Changing a minibinder against a PepSY-like protein from Puia

The starting design was a helical minibinder of 90 residues, lying across the strands of a beta-lactamase-inhibitor-like PepSY-like domain-containing protein from Puia.

Target sequence: MKKLLGTLLAGLFCLAGVSTRAQVSGNTSILNVHAIGADAAAVRASRDFWSRVGEQKGEQWYKLQVGYQAEYTDGPVKGVYLYDKKGNWIYSILTYGEDRLPQEVRQLVRSTYYDFSINWVKEVSDAQNLVYVVHMESDKAWKEVAVQDGEMRVLHAFVK

Starting design: EEEEEEVEEAFLDSLRRLMRKLVDAEDDDKKLKELLRQLRRVIEDHKDDPVVIVFIIINMAKAGEKAEEQVVEILSERKRAIRRRRRRRR

In silico complex, binder last:
């Protein structure tokens, strides 16, 4: 019950990667997935989401031309889950600050880029993979680095 | 070492530019189709490199609505192909 009352927390949440474009305002009810003669694909997506997240998060569901998207906020964590037209999970993106970055990943990044501050993390998952994309900043530069299996790769770097 | 880092940086820059070209081609179906063919090839060539796939995912919002739709379809096809390989393993 209390976990399902998160509709106010599901306010407009835009993630890089997937834009929210749904039929908008007022459509924050979980019931849209469960109640509106939801087709089998939407039901499958919602069941998969609930199974992965462990509970309903007051998430907002959107119907896209390509499938279905769930968006939620759980304290400092923002999540986006994308499903195809058949309701199969494609990927998820969790966005959060340095304090939620697993310690081994944080230590790897900070020991290498000790003069950078971590601004945010995008944790990107699909069925086979988990990659942490760490956005960081120093006085003179920005960097995005991907961390997977204890290895780092620079995705983008530029000087201010 | 240094040379490998420069090659990867150049590759990611070219991929970033490809994604931007998709935005610019939103209203040109012929050009969009060719650009998506190029992107599909990149995805196939790097099917075992999840960092490249994640790079595409995080940059997809820049691709425009038509391109985004096709990119998600390509990613969905890749996921199904991977799942079929896992079912065949012991």
């Amino acid at each position: 019950m209390k976990k399902l009352l998160g509709t106010l927390l599901a306010g407009l949440f835009c993630l890089a990667g997937v834009s929210t474009r749904a039929q908008v305002s007022g459509n924050t009810s979980i019931l849209n997935v469960h109640a509106i003669g939801a087709d089998a694909a939407a039901v499958r997506a919602s069941r998969d989401f609930w199974s992965r997240v462990g509970e309903q998060k007051g998430e907002q569901w959107y119907k896209l031309q390509v499938g279905y998207q769930a968006e939620y906020t759980d304290g400092p964590v923002k999540g986006v889950y994308l499903y195809d037209k058949k309701g199969n999970w494609i990927y998820s993106i969790l966005t959060y600050g340095e304090d939620r970055l697993p310690q081994e990943v944080r230590q790897l990044v900070r020991s290498t880029y000790y003069d950078f501050s971590i601004n945010w993390v995008k944790e990107v998952s699909d069925a086979q993979n988990l990659v942490y994309v760490v956005h960081m900043e120093s006085d003179k530069a920005w960097k995005e680095v991907a961390v997977q299996d204890g290895e780092m790769r620079v995705l983008h770097a530029f000087v201010k | 070492e240094e040379e490998e880092e420069e090659v990867e940086e150049a590759f990611l820059d070219s991929l970033r530019r490809l994604m931007r070209k998709l935005v610019d081609a939103e209203d040109d179906d012929k050009k969009l189709k060719e650009l998506l063919r190029q992107l599909r090839r990149v995805i196939e060539d790097h099917k075992d490199d999840p960092v490249v796939i994640v790079f595409i995912i995080i940059n997809m919002a820049k691709a425009g609505e038509k391109a985004e739709e096709q990119v998600v379809e390509i990613l969905s096809e890749r996921k199904r192909a991977i799942r079929r390989r896992r079912r065949r393993r012991r």

The binder's third helix set P50, V51, V54, F55, I57, I58 and M60 against a largely hydrophobic surface that included target Y91, I93, V124, V131, V133 and L155. Its first helix lay by target R153, L155 and H156, and its fourth reached toward the target loop carrying Q65 and V66.

Every structure and outcome here came from computer prediction, and nothing was measured in a laboratory. Each round was compared with the working design, the best so far. Residues are the binder's unless marked as the target's.

The first round made R16N/A61S. R16, in the first helix, had hydrogen-bonded to target H156 and the backbone of target L155, while A61, in the third, had no steady partner. The modelled interaction was essentially unchanged. N16 only grazed target H156 and S61 found no partner, suggesting that the arginine's hydrogen bonds were dispensable.

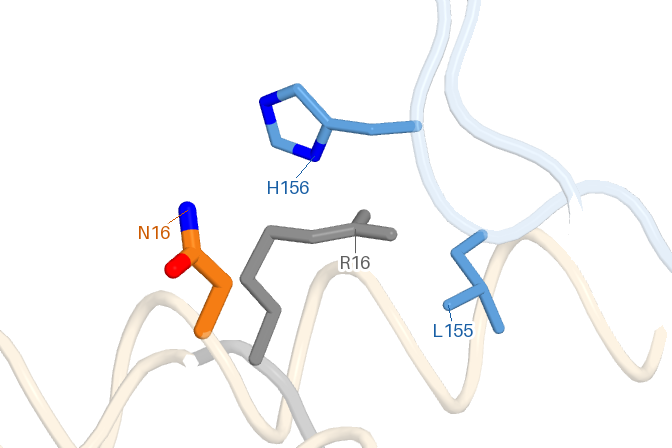
R16N beside target L155 and H156, with the old side chain gray, the new one orange and target residues blue. Here and below, any dashes link polar atoms that lie close in one sampled model; some don't hold up in repeat predictions, and the text doesn't count them.

Next came I57V/I58E, in the third helix. I57 had rested on target Y91, I93 and V124, and I58 on target V133. The modelled interaction became much weaker. The pose shifted, V57 lost target V124, and E58 left target V133 for a salt bridge with target K122. That charge pair probably could not repay the lost hydrophobic contact.

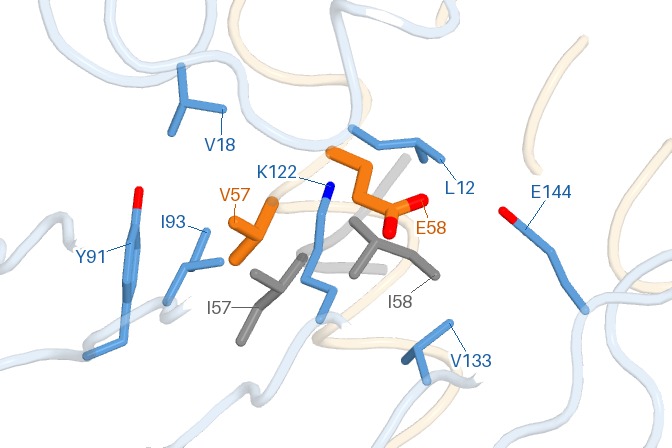
I57V/I58E near target Y91, I93, K122 and V133.

R16F/D49I/V51A altered R16, the partner of target L155 and H156; the loop residue D49, salt-bridged to target R153; and V51, which lay against target A146 and R153. A far weaker modelled interaction resulted, with no reliable placement of the binder. Disturbing two partners of target R153 together may have been costly, though the phenylalanine could also have contributed.

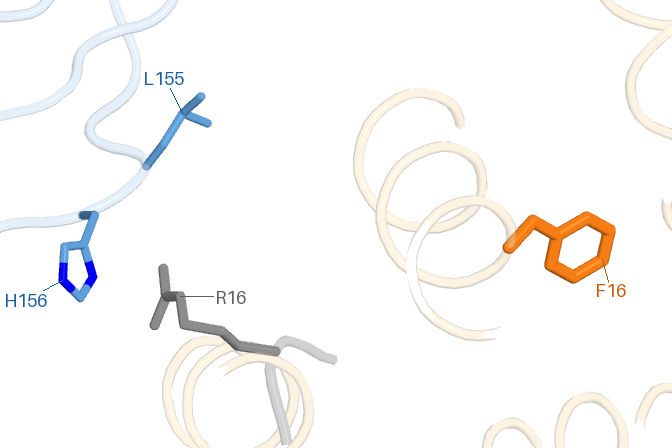
R16F laid onto the earlier design's pose, beside target L155 and H156.

I57A/I82A shortened the isoleucine spanning target Y91, I93 and V124, and another in the fourth helix that brushed target Q128. The modelled interaction weakened greatly, and the complex could not be predicted with confidence. Position 57 was the likelier cause, since alanine would leave much of that hydrophobic patch uncovered.

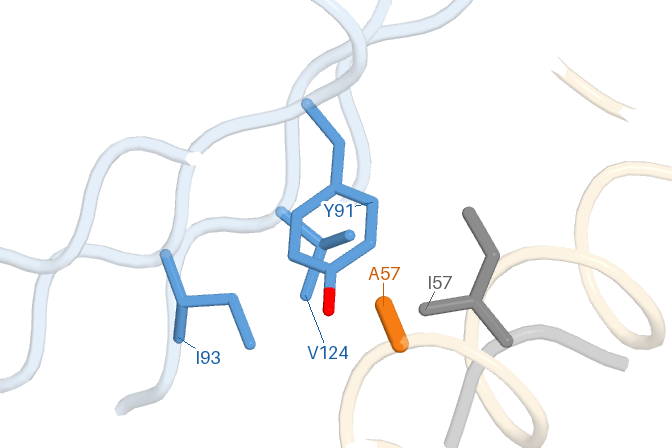
I57A with target Y91, I93 and V124.

In P50I/E69L, the proline had met target N129 and Q148, and the fourth-helix glutamate target Q65 and V66. The modelled interaction stayed about level. In a shifted pose, I50 lay against target N129 and V131, while L69 merely skimmed the nearby target loops. Both positions appeared tolerant.

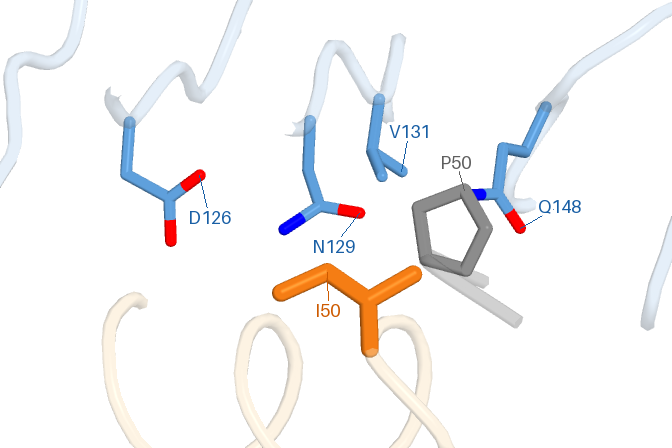
P50I among target D126, N129, V131 and Q148.

I57P/E68Q/R78K replaced the isoleucine over target Y91, I93 and V124, along with two fourth-helix residues: E68, without a steady partner, and R78, lightly touching target D126. The modelled interaction fell sharply, leaving no trustworthy pose. Proline lacks the backbone NH a helix needs, so it may have distorted the third helix as well as uncovering the patch.

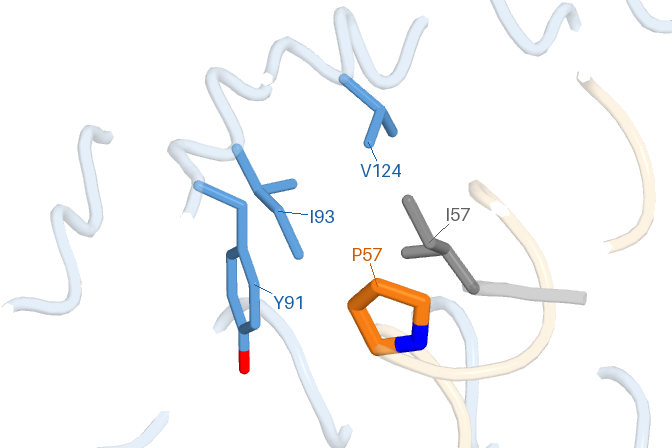
I57P with target Y91, I93 and V124.

L12F/K62S changed a first-helix leucine lying against target L155 and a third-helix lysine with no steady target contact. The modelled interaction got stronger, and this became the working design. The pose shifted, with F12 still on target L155 and S62 still unpartnered. The broader ring may have covered that leucine better, although an indirect effect of K62S could not be excluded.

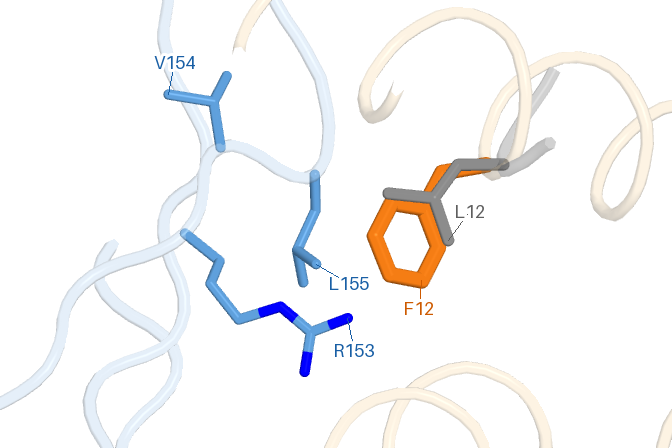
L12F beside target R153, V154 and L155.

The next round tried E9D/R16Y/A61V. E9 had grazed target V154 and A157, R16 had bonded to target L155 and H156, and A61 had just reached target R21. This gave a weaker modelled interaction. Y16 lay against target H156 without the hydrogen bonds, and D9 and V61 made only glancing contacts. Since R16N had shed those bonds harmlessly, the contacts did not clearly explain the decline.

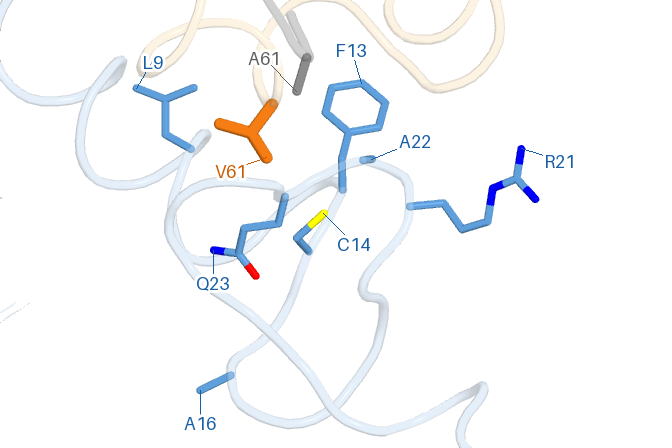
A61V near target L9, R21 and Q23.

In E8R/F55L/E69D, the first-helix E8 had formed a salt bridge with target R153, F55 had covered target L155, and E69 had met target V66. The modelled interaction was much weaker. R8 put a positive charge against target R153, L55 scarcely reached target L155, and D69 kept target V66. Charge repulsion and thinner hydrophobic cover were both plausible causes.

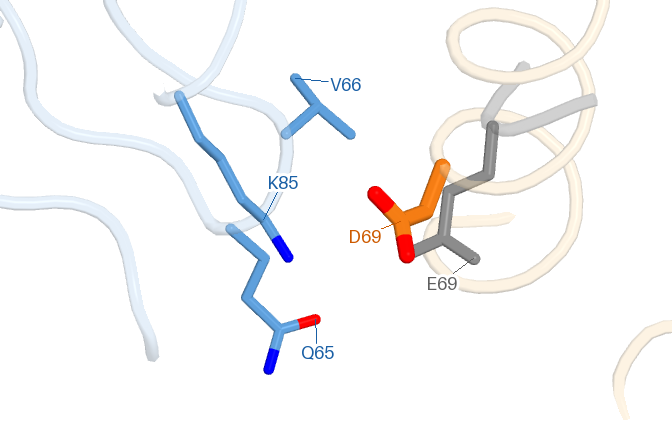
E69D near target Q65, V66 and K85.

E8D/I53Y shortened the acid paired with target R153 and enlarged a third-helix residue that had no steady partner. Little changed in the modelled interaction. D8 preserved the salt bridge, and Y53 only brushed target I90 and D126. Either acid seemed able to reach the arginine.

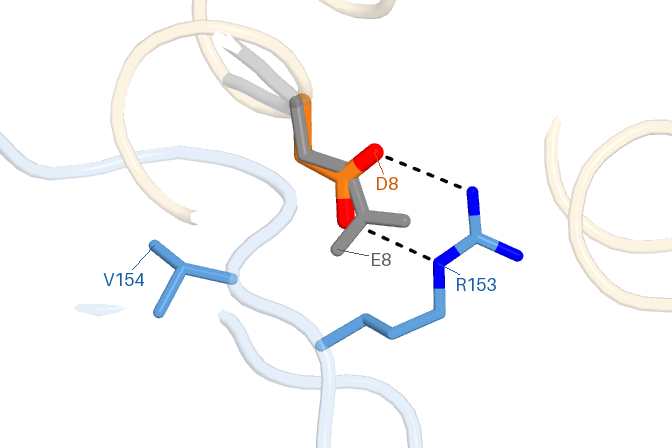
E8D beside target R153 and V154.

E8W/E69M/S76N replaced the glutamates at target R153 and V66, plus a fourth-helix serine lightly touching target D84 and I90. The modelled interaction held steady. W8 lay against target R153, M69 met target Q65 and V66, and N76 hydrogen-bonded to target D84. The salt bridge at position 8 thus looked replaceable, perhaps because an aromatic ring can also pair with arginine, or because the new contacts compensated.

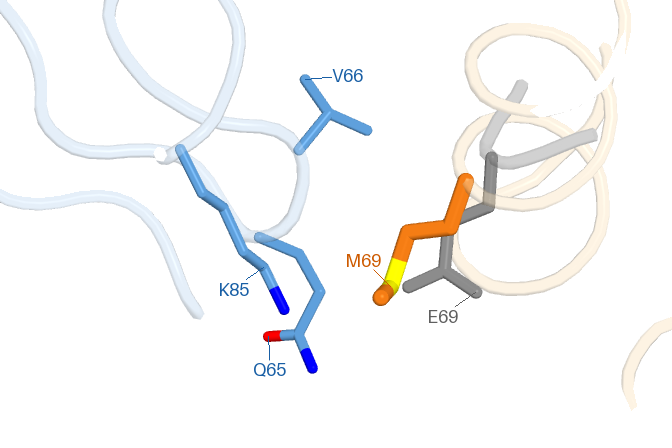
E69M near target Q65, V66 and K85.

Then came E69H/R78I. E69 had rested against target V66, and R78 now had a salt bridge with target D126. The modelled interaction was neither stronger nor weaker. H69 touched target Q65 and V66, while I78 lost steady contact, suggesting that this salt bridge contributed little.

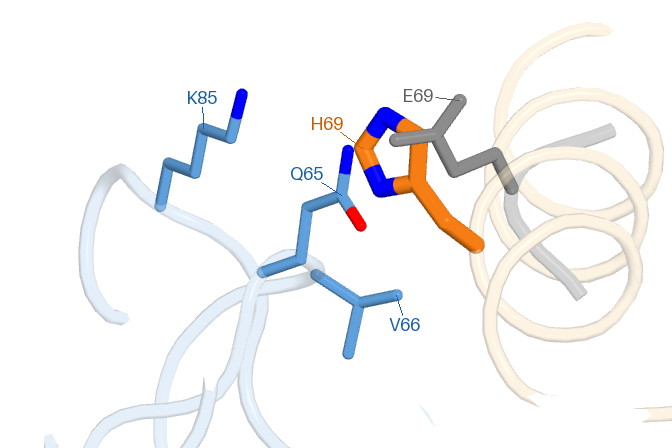
E69H near target Q65, V66 and K85.

E8M/M60Y/E68R changed the partner of target R153, a methionine lying against target Y91, and a glutamate now salt-bridged to target R21. The modelled interaction weakened. Y60 added a hydrogen bond to target Y91, but M8 hardly reached target R153 and R68 only grazed target Q23. The lost charge pairs may have outweighed the new bond, or tyrosine may have been too bulky there.

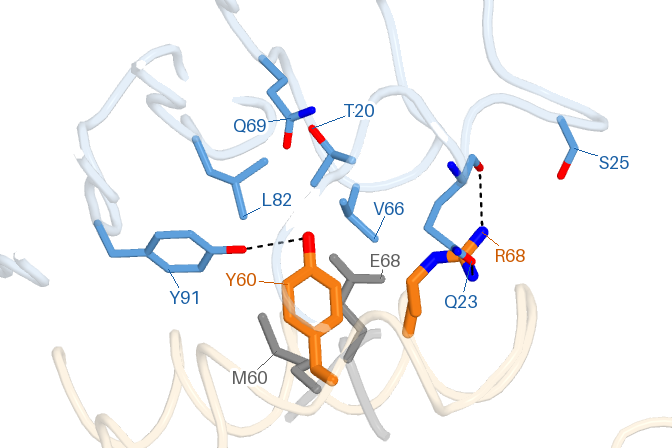
M60Y/E68R near target Q23, Q69, L82 and Y91.

In P50S/I57W/L75V, P50 had met target N129 and Q148, I57 target Y91, I93 and V124, and the fourth-helix L75 target I90 and Y91. The modelled interaction came out about the same. S50 hydrogen-bonded to both of the proline's partners, and V75 lost contact. W57 covered target I90, Y91 and V124 and hydrogen-bonded to target D126. A large ring spanning the patch could apparently stand in for isoleucine, at least in this combination.

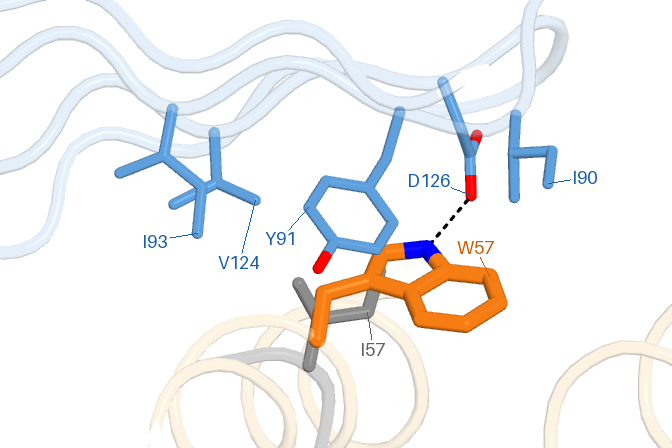
I57W among target I90, Y91, I93, V124 and D126.

E8S/I57K/A61Q involved the acid at target R153, the isoleucine over target Y91, I93 and V124, and the alanine just touching target R21. A large drop in the modelled interaction followed. S8 lost contact, and Q61 reached target I93. K57 kept target Y91 and formed a salt bridge with target D126, but gave up target I93 and V124. Again, a charge pair seemed a poor exchange for hydrophobic cover.

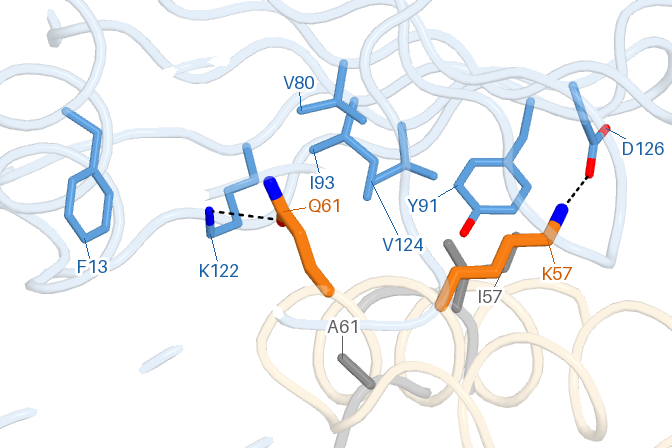
I57K/A61Q near target Y91, I93, K122, V124 and D126.

F12M/I57M put methionine in place of the ring on target L155 and the isoleucine on target Y91, I93 and V124. The modelled interaction got far weaker. M12 still met target L155, but M57 retained only target Y91. Hydrophobicity alone was seemingly insufficient, and flexible methionine may have fitted either site less well.

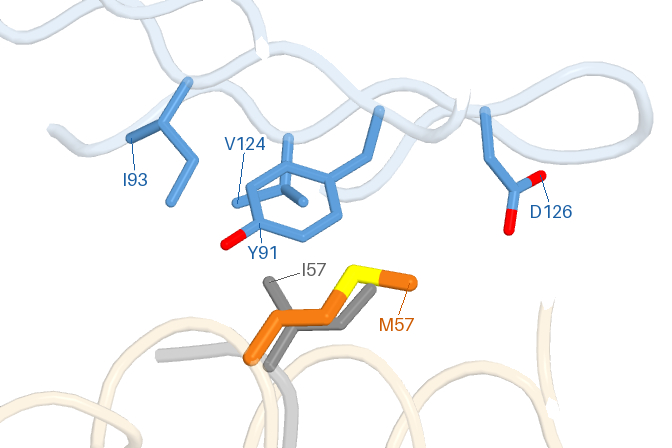
I57M with target Y91, I93, V124 and D126.

In F55Y/A61Q/V72Q, F55 had covered target L155, A61 had skimmed target R21, and the fourth-helix V72 had met target V66. The modelled interaction strengthened, making this the working design. Y55 kept target L155 and hydrogen-bonded to target E144. Q61 lay against target I93 and hydrogen-bonded to target K122, while Q72 touched target V66 and L82. Adding polar bonds while preserving hydrophobic cover probably helped, which would also explain why A61Q had not rescued the I57K variant.

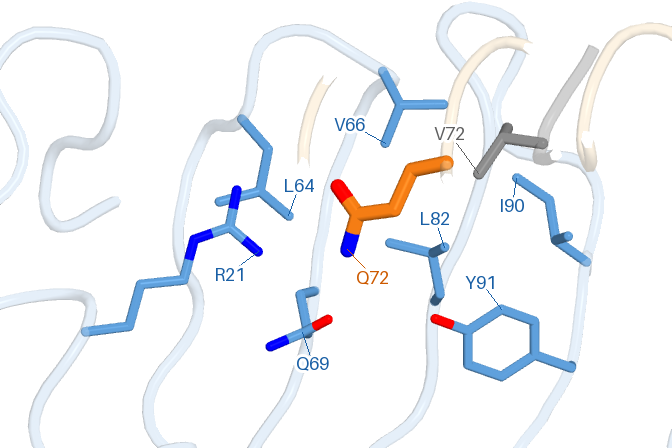
V72Q near target V66, Q69, L82 and Y91.

M60A/E69Q changed the methionine against target Y91 and the glutamate, which by then hydrogen-bonded to target N27 and touched target Q65. The modelled interaction grew stronger, and both changes were kept. A60 had no steady contact. Q69 nestled against target N27 and L64 and hydrogen-bonded to target T28 and the backbone of target Q65. An amide can donate as well as accept hydrogen bonds, which may have suited these loops, though removing the methionine could also have helped.

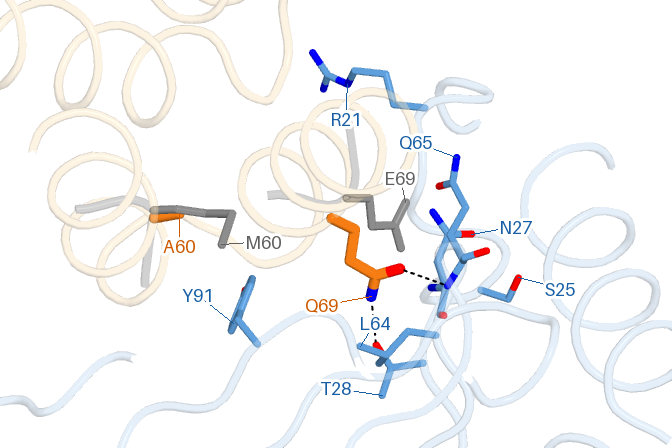
M60A/E69Q near target N27, T28, L64, Q65 and Y91.

That design was the overall best, carrying L12F/F55Y/M60A/A61Q/K62S/E69Q/V72Q. Its interface was confidently predicted, and its modelled interaction was far stronger than at the start.

Final design: EEEEEEVEEAFFDSLRRLMRKLVDAEDDDKKLKELLRQLRRVIEDHKDDPVVIVYIIINAQSAGEKAEQQVQEILSERKRAIRRRRRRRR

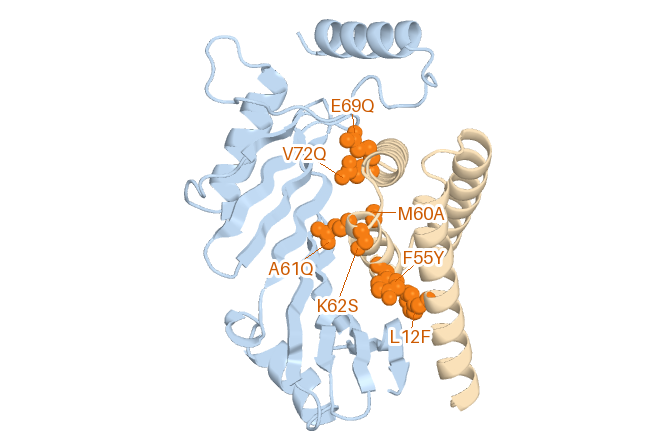
The whole final complex, with the target pale blue, the binder pale orange and side chains that differ from the start as orange spheres.

No change was tried alone, so the lessons for individual positions are inferences. The predictions favored, above all, hydrophobic cover of the target's strands. Position 57 needed a substantial side chain spanning target Y91 and V124, with isoleucine retained and tryptophan tolerated. V51, V54 and I58 extended that cover over target A146, V131 and V133, and aromatic rings at 12 and 55 suited target L155. Target R153 was served by D49 and by an acid, or possibly tryptophan, at 8.

Around this core, the predictions favored neutral polar groups that added hydrogen bonds: Y55 toward target E144, Q61 toward target K122 and Q69 toward the target loops, with Q72 lying alongside. Position 60 could be small, and 50 and 78 accepted substitutions. The predictions argued against small, flexible or helix-breaking residues at 57, against trading hydrophobic contact for a charge at 57 or 58, and, less certainly, against a positive charge facing target R153.